Target, the transcription regulator PadR N-terminal domain-containing protein: MNTDNAKSQMRKGMLEYCVLLLLSRQASYATDIIAQLKEAELIVVEGTLYPLLSRLKKDGLLSYQWQESTQGPPRKYYELTEDGRTALQELNSAWAQLTRTVDLLKQNQV

Starting antibody Fv, with heavy chain (HC) and light chain (LC) each numbered sequentially: VH: QVQLVQSGAEVKKPGASVKVSCKASGYTFTNFFMHWVRQAPGQGLEWMGYIAIALNITKYNEKFKGKATMTSDTSASTAYMELSSLRSDDTAVYYCARESYKESEALDYWGQGTTVTVSS VL: DIVMTQSPSTLSASVGDRVTITCKASQSISYQLAWYQQKPGKAPKLLISDASTLQSGVPSRFSGSGSGTEFTLTISSLQPDDFATYFCQQFQSLPYTFGQGTKLEIK

Structure prediction before any mutation:
């Protein structure tokens, strides 16, 4: 088994969930999302985050507004939509179920 | 400089398939989405779908589900669109077009187009 | 699907004229609207993104305005190179949709 590939696939699923979690607390710029993920020990580069944010917006889970900046060009300011909040609730439930399943299975490890 | 170079014109019979290529250069291929847009003769533009190359995720306009298949080869910096079960009303020019999702979702660079002609 | 309706379908004008092309969305798309220029036998070219942002290399005689459901493309002083077909396109929600086009012809 290629464990690097397996880790990558696990991160992709978790990253979407983590982004929705962060935006449920407050609307944010992509750079703020990167910083908050880093504080939570999940390192994400712009080349990974921006495509994800764009896809989530196209799916109707996020929206953004251009915000003027005194320190550079306008920046996208992301927030959850109502559909995004509904999706997050479904993911919270799915994550709770997955976590319980994994914990039950780990109880049998030697 | 950004360039999208598409494969050459194709003439096909009904029922056949065709695969159009779109080779990108002058930018980091995986940092952008690739869209496909068609234009039937004398008609307007019609969005077919996109591939989010870094994510390996595709989204199709419902009209083209089952007709179009969009893929990419990151090692060749090339996007592909395959059309199956061709009919005469699939005759059109097919464009690939790049989206800079970081700066704007508009389609900032376009390939030159590939004419697909389906005739019986 | 969001229907984008352009007016007029054809516009005849002379060099030096100020022209305006209108695009109406069937529901609010905020400012998520692009304008493209297409010449016969050529690919479309992006002129304006996000309703009003002029693309690099596009002459300043082109401008865009509007938000919500109504948008305009304006050419302040028409040049020979500007005779083409113009399309608006919304990117607020999938499927992305284009207006039917406005053909700008020499009078």
């Amino acid at each position: 088994m290629n464990t690097d590939n397996a880790k990558s696939q696990m991160r992709k699923g978790m990253l979407e969930y983590c982004v929705l979690l962060l935006l449920s607390r407050q609307a944010s710029y992509a750079t703020d999302i990167i910083a908050q993920l880093k504080e939570a020990e999940l390192i994400v580069v712009e080349g990974t985050l921006y495509p994800l944010l764009s896809r989530l917006k196209k799916d109707g889970l996020l929206s953004y507004q251009w915000q003027e900046s005194t320190q550079g060009p306008p920046r996208k300011y992301y927030e959850l939509t109502e559909d995004g909040r509904t999706a997050l609730q479904e993911l919270n439930s799915a994550w709770a179920q997955l976590t319980r399943t994994v914990d039950l299975l780990k109880q049998n490890q030697v | 400089q950004v360039q999208l170079v598409q494969s050459g014109a194709e003439v096909k019979k009904p029922g056949a398939s065709v695969k159009v290529s779109c080779k990108a250069s002058g930018y980091t291929f995986t940092n952008f989405f690739m869209h496909w847009v068609r234009q039937a003769p004398g008609q307007g533009l019609e969005w077919m779908g996109y591939i989010a190359i870094a994510l390996n995720i595709t989204k199709y306009n419902e009209k083209f589900k089952g007709k179009a298949t969009m893929t990419s080869d990151t090692s060749a910096s090339t996007a592909y669109m395959e059309l199956s079960s061709l009919r005469s009303d699939d005759t059109a020019v097919y464009y690939c077009a790049r989206e800079s999702y970081k700066e704007s979702e508009a389609l900032d660079y376009w390939g030159q187009g590939t004419t697909v002609t389906v005739s019986s | 699907d969001i229907v984008m309706t352009q007016s007029p379908s054809t516009l005849s004008a002379s060099v030096g004229d100020r022209v305006t092309i209108t695009c109406k969305a069937s529901q609010s798309i905020s400012y998520q609207l692009a304008w493209y220029q297409q010449k016969p036998g050529k690919a479309p070219k992006l002129l304006i993104s996000d309703a009003s942002t002029l693309q690099s290399g596009v002459p300043s005689r082109f401008s865009g305005s509007g938000s919500g459901t109504e948008f305009t493309l304006t050419i302040s002083s028409l040049q020979p190179d500007d005779f083409a077909t113009y399309f608006c396109q919304q990117f607020q929600s999938l499927p992305y949709t284009f207006g039917q086009g406005t053909k700008l012809e020499i009078k």

All structures and effects on binding are a prediction model's estimates, presumably reasonable but never measured.

The first design carried HC F33→P/Y101→N. F33, in CDR-H1, had rested against the target's helical residues P51, S54 and K58, while Y101, in CDR-H3, had covered target Y50, P51 and S54 and made a backbone hydrogen bond to K76. Set against the starting Fv, this variant was predicted to be a far weaker binder. No reliable pose emerged. Removing aromatic surface from the helix probably hurt, and proline may have strained CDR-H1, but the effects could not be separated. The starting Fv remained the template, the best design so far and the basis for the next.

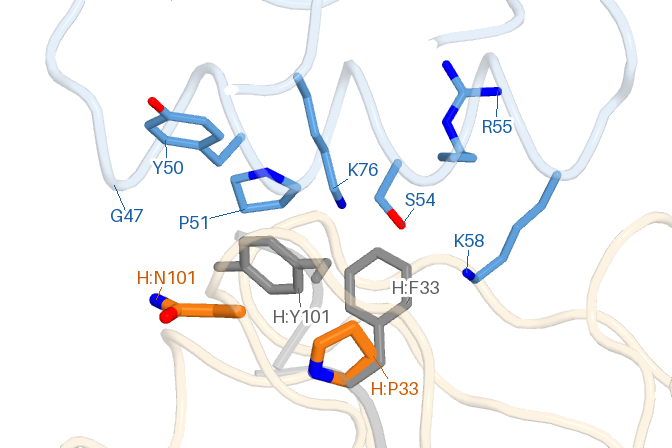
HC F33→P/Y101→N laid onto the template's pose near target Y50, P51, S54 and K58, with old side chains gray, new ones orange and target residues blue. Dashes in these pictures mark polar contacts in a single prediction; the text follows the consensus of the predictions, so the two can differ.

HC K102→E reversed the charge of a CDR-H3 lysine that had formed a salt bridge with target E46 and lain against target Y50. Given this substitution, the model expected greatly diminished binding. It could not place the Fv with confidence, plausibly because an attractive pair had become neighboring acids.

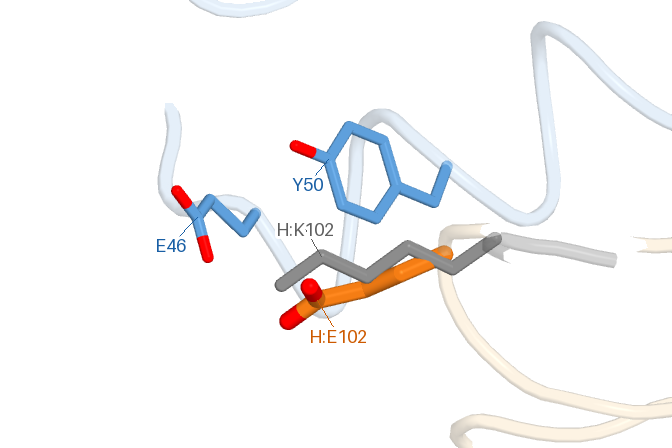
HC K102→E beside target E46 and Y50.

HC K102→S put a small, neutral side chain in place of the same lysine, the partner of target E46 and Y50. The predicted outcome for engagement of the target was a large loss, again without a dependable pose. Since serine would not repel E46, losing the lysine's charge and reach seemed sufficient to do the damage.

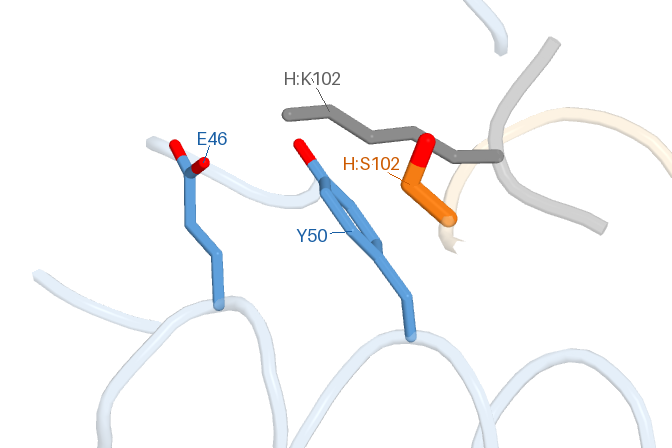
HC K102→S beside target E46 and Y50.

LC L94→Y replaced a CDR-L3 leucine that had leaned on target K58. Compared with the template, the variant was a weaker binder in the prediction. Its contacts were unresolved, though the larger, rigid ring may have fitted poorly where leucine had met the lysine.

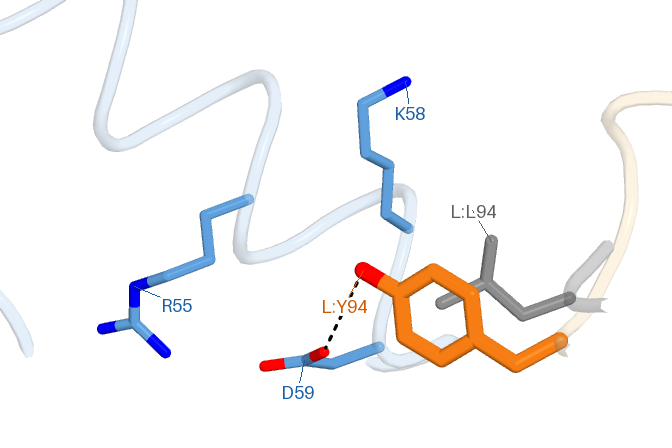
LC L94→Y with target R55, K58 and D59.

HC Y50→W/E103→D enlarged a CDR-H2 aromatic that had packed against target K58 and shortened a CDR-H3 acid that had only grazed target W66 and K76. The model expected diminished binding from the pair and settled on no clear pose. Both substitutions kept their chemical class, which suggested a problem of size or shape, but neither was tested alone.

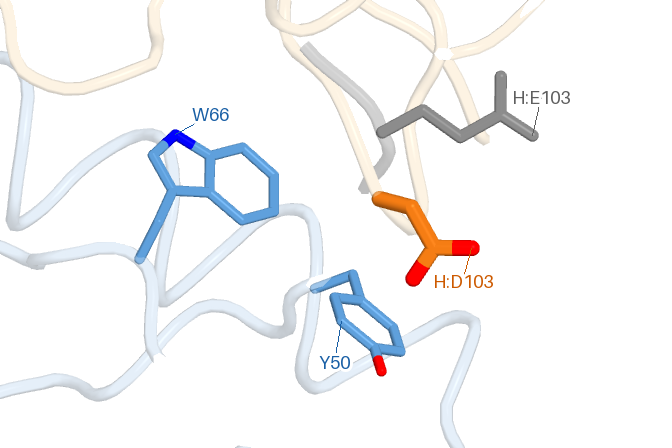
HC E103→D with target Y50 and W66.

HC K102→D placed a short acid where lysine had paired with target E46 and contacted target Y50. The computed outcome was a loss of engagement, with no trustworthy structure. As with glutamate and serine, the missing lysine contacts were the likely cause. Why this drop was milder was unclear.

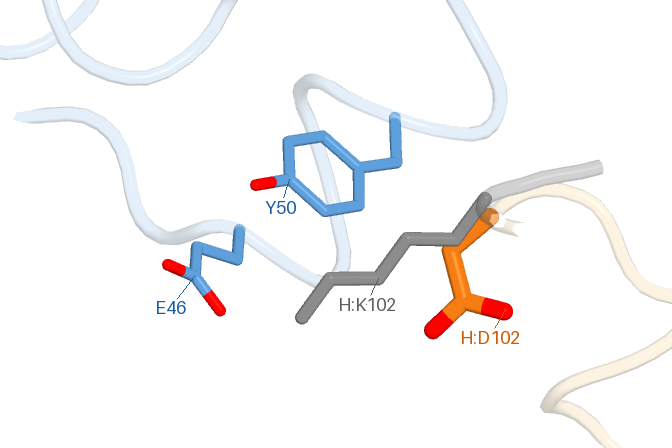
HC K102→D beside target E46 and Y50.

HC A52→L/LC Q92→K changed a CDR-H2 alanine with no consistent target contact and a CDR-L3 glutamine that had made a backbone hydrogen bond to target K57. Set against the template, this variant was predicted to be a stronger binder, and both substitutions were carried forward. HC L52 packed against target P51 and R55, LC K92 only brushed K57, and HC E103 gained a backbone hydrogen bond to target K76. Leucine plausibly filled space beside the helix that alanine could not reach, although the gain could be credited only to the pair.

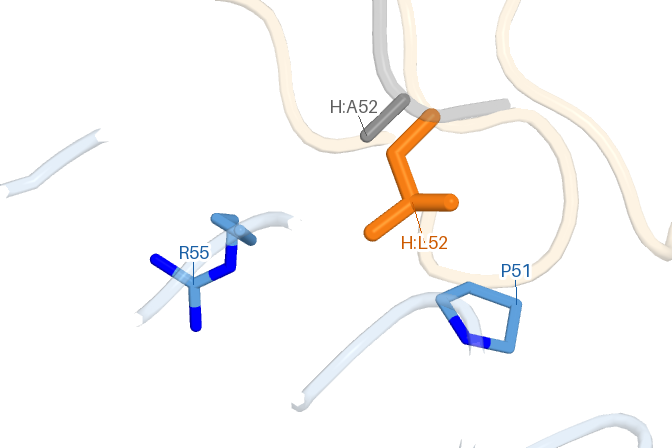
HC A52→L with target P51 and R55.

HC K102→D was then made on the new template, where the lysine still met target E46 and Y50. Given this substitution, the model expected sharply diminished binding. No convincing complex formed, suggesting that the added CDR-H2 packing could not stand in for the lysine.

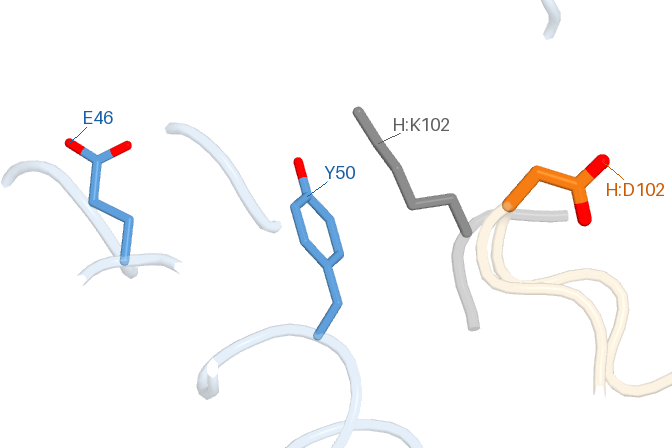
HC K102→D on the updated template, beside target E46 and Y50.

HC Y50→R exchanged the CDR-H2 ring that had lain against target K58 for a positively charged side chain. The predicted outcome for engagement was a large loss. The pose was uncertain, but arginine presumably gave up aromatic packing while bringing like charge close to target R55 and K58.

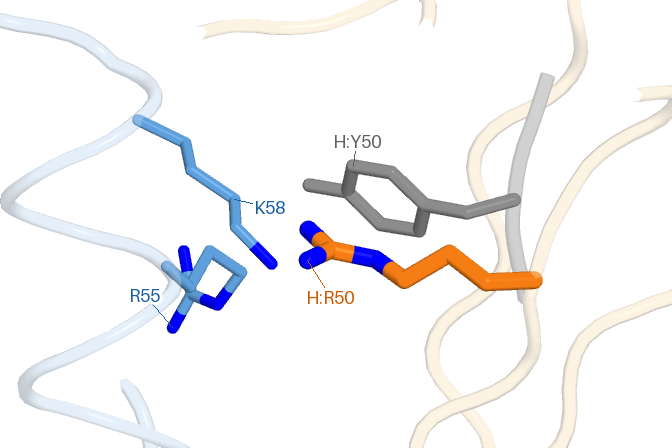
HC Y50→R with target R55 and K58.

LC Y31→N shrank a CDR-L1 tyrosine that had made no lasting contact with the target. Against the template, the variant was modelled as a far stronger binder, and it became the new template. N31 touched target W66 only lightly, so the contacts did not explain the gain. The smaller residue may have relieved crowding or let the loop sit more favorably.

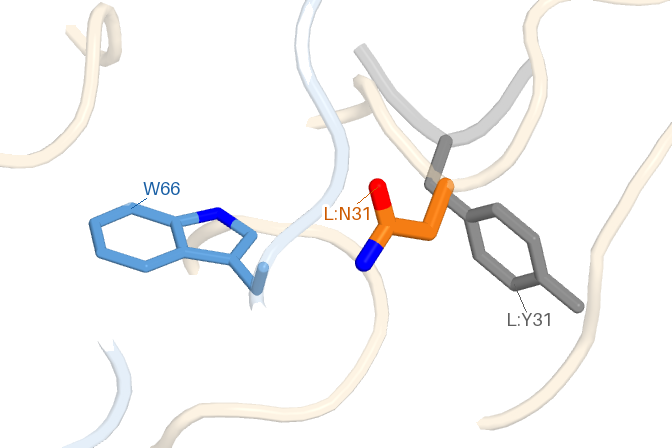
LC Y31→N near target W66.

LC S30→F/K92→D altered a CDR-L1 serine with no regular target partner and the CDR-L3 lysine, which in this template made a backbone hydrogen bond to target K57. The model expected greatly diminished binding and gave no reliable pose. A backbone bond does not demand a particular side chain, so the cause was not obvious. New bulk at LC 30, a change in the loop around LC 92, or both could have been responsible.

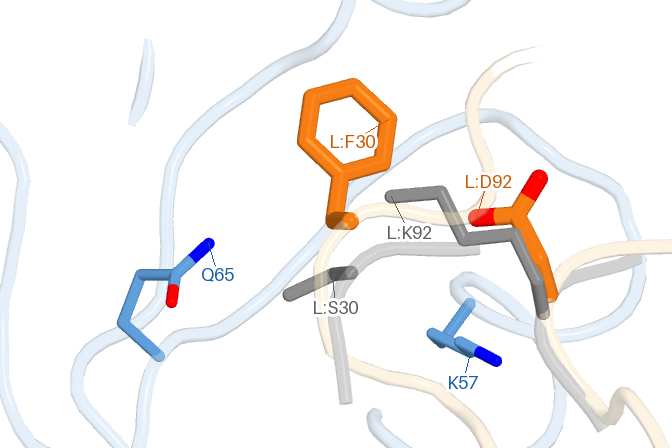
LC S30→F/K92→D with target K57 and Q65.

HC F33→Y/I57→L added a hydroxyl to the ring that had contacted target S54 and K58, and reshaped a CDR-H2 side chain that had rested on target R55. The computed outcome was a loss of engagement. Y33 kept the packing and added hydrogen bonds to target S54 and the backbone of R55, while HC L57 still met R55. These contacts did not account for the decline. Burying a hydroxyl may have cost more than its bonds returned, or leucine may have fitted less well.

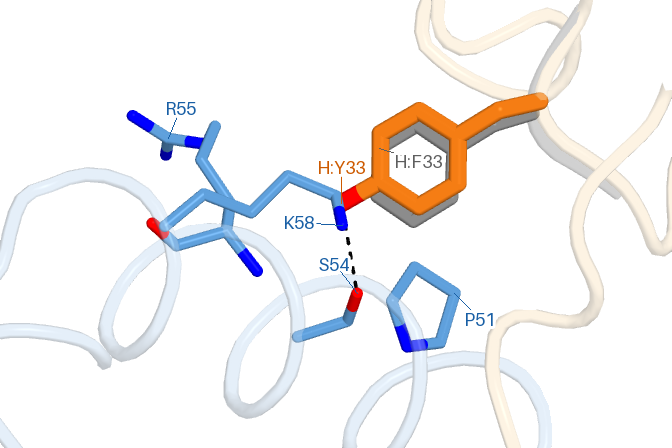
HC F33→Y with target P51, S54, R55 and K58.

HC E105→Y/LC Q32→M changed both chains around target K57. E105, in CDR-H3, had formed salt bridges with target K57 and K58, packed against K57 and Y64, and hydrogen-bonded to Y64. Q32, in CDR-L1, had hydrogen-bonded to K57. Relative to the template, the variant was predicted to be a much weaker binder. It could not be placed reliably, probably because the substitutions together stripped charged and polar partners from the target's lysines.

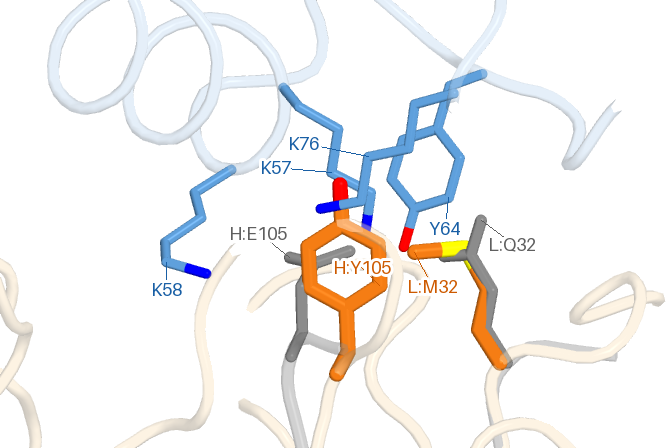
HC E105→Y/LC Q32→M laid onto the template's pose near target K57, K58 and Y64.

HC Y101→N/LC F91→S replaced the tyrosine lying over target Y50 and P51 and a CDR-L3 phenylalanine with a backbone hydrogen bond to target K57. Given these substitutions, the model expected severely diminished binding. The complex was left undefined. Small polar residues presumably could not supply the packing or loop support of the rings, but HC Y101→N again had a companion, so its own share stayed unknown.

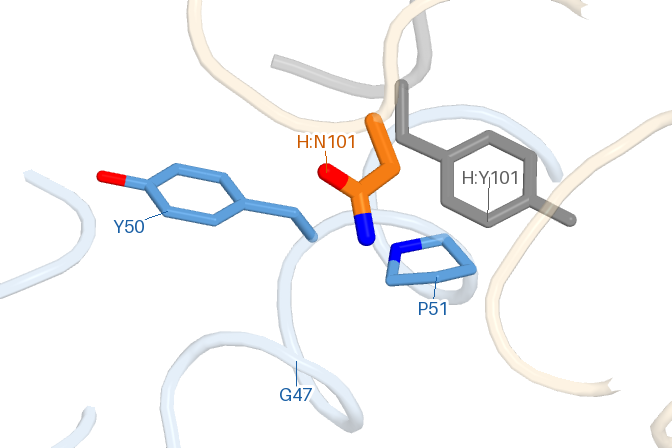
HC Y101→N with target G47, Y50 and P51.

LC F91→W enlarged that same phenylalanine, whose backbone had bonded to target K57. The predicted outcome for engagement was a large loss. W91 kept the bond and added another to target Y64, but HC E105 no longer packed against Y64. The bulkier ring may have disturbed this neighbor's fit, at a cost the new hydrogen bond did not repay.

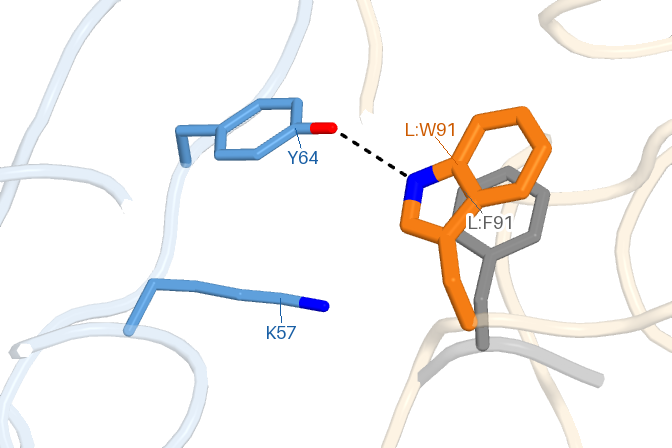
LC F91→W with target K57 and Y64.

HC K102→E/LC Y96→E introduced an acid in each chain. K102 had engaged target E46 and Y50 and, by now, K76 through a backbone hydrogen bond, while Y96, in CDR-L3, had hydrogen-bonded to target K58. Set against the template, the variant was computed to be a weaker binder. HC E102 kept only the packing on target Y50, and LC K92 lost its bond to target K57. Meanwhile, LC E96 and HC K59 gained salt bridges with target K58 and D59 respectively, and HC A54 and L55 met target P51. These additions may have softened the loss of the E46 pairing without making up for it.

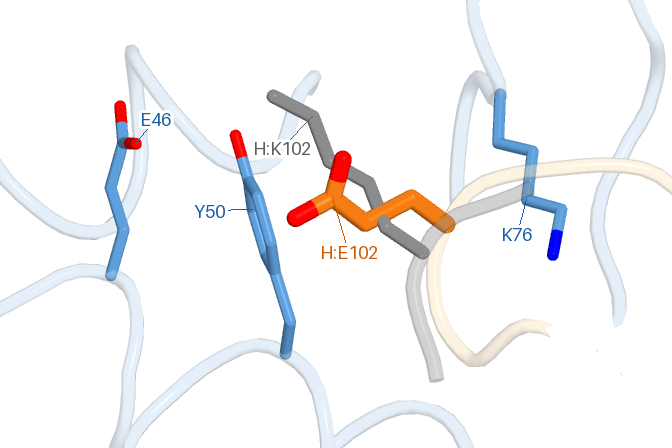
HC K102→E with target E46, Y50 and K76.

HC I57→E put an acid in place of the CDR-H2 isoleucine that had rested on target R55. Given this substitution, the model expected improved binding, and the design became the template. E57 formed a salt bridge with R55, and HC A54 and L55 settled against target P51. Matching the arginine's charge apparently served better than hydrophobic contact alone and may have drawn the loop toward the helix.

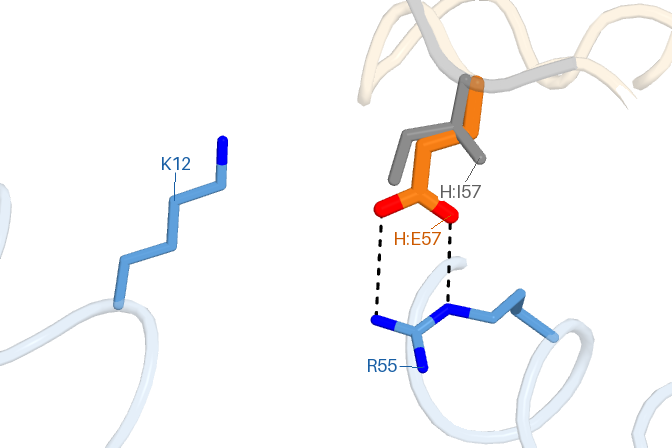
HC I57→E with target K12 and R55.

HC E105→R reversed the charge of the glutamate that had bridged target K57 and K58 and hydrogen-bonded to Y64. The predicted outcome was a large loss of engagement. No credible pose remained, most likely because a long, positive side chain now faced the lysines.

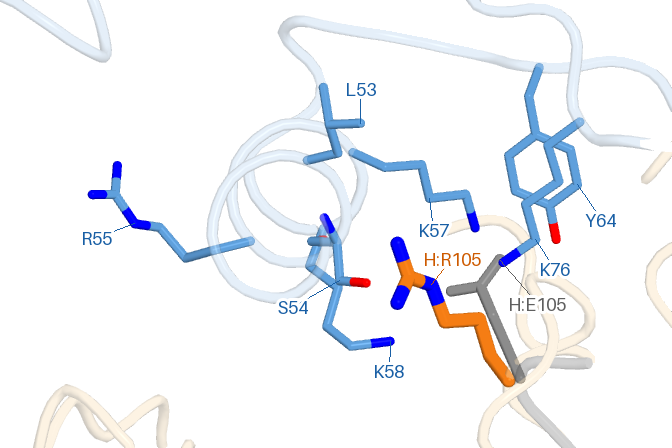
HC E105→R laid onto the template's pose near target K57, K58 and Y64.

The best design overall carried HC A52→L/I57→E and LC Y31→N/Q92→K, and was predicted to bind far better than the starting Fv, with a confidently modelled interface.

Its sequence: VH: QVQLVQSGAEVKKPGASVKVSCKASGYTFTNFFMHWVRQAPGQGLEWMGYILIALNETKYNEKFKGKATMTSDTSASTAYMELSSLRSDDTAVYYCARESYKESEALDYWGQGTTVTVSS VL: DIVMTQSPSTLSASVGDRVTITCKASQSISNQLAWYQQKPGKAPKLLISDASTLQSGVPSRFSGSGSGTEFTLTISSLQPDDFATYFCQQFKSLPYTFGQGTKLEIK

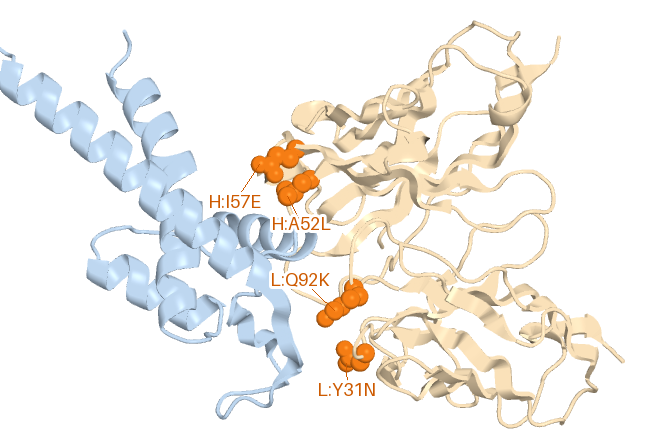
The whole final complex, with the target pale blue, the binder pale orange and side chains that differ from the start as orange spheres.

Taken together, the predictions favored matching the charges on the target's helical surface: lysine at HC 102 for target E46, glutamate at HC 57 for R55, and glutamate at HC 105 for K57 and K58. Target K58 was further enclosed by HC E99, F33 and Y50 and by LC L94 and Y96, while K57 took hydrogen bonds from LC Q32 and the backbone at LC 91 and 92. Around target Y50 and P51, the preferred design offered aromatic and aliphatic surface from HC Y101, L52, A54 and L55. Near target W66, which hydrogen-bonded to LC D50, asparagine was strongly favored over tyrosine at LC 31 despite making little contact.

The predictions disfavored every tested replacement of HC K102, arginine at HC 50 or 105 beside the target's lysines, and larger side chains at LC 91 or 94. Designs that gave up the rings at HC 33 or 101 also fared poorly, though always with another substitution present. Extra hydrogen bonds were an unreliable guide, since the designs containing HC Y33 or LC W91 gained them and were still expected to bind more weakly.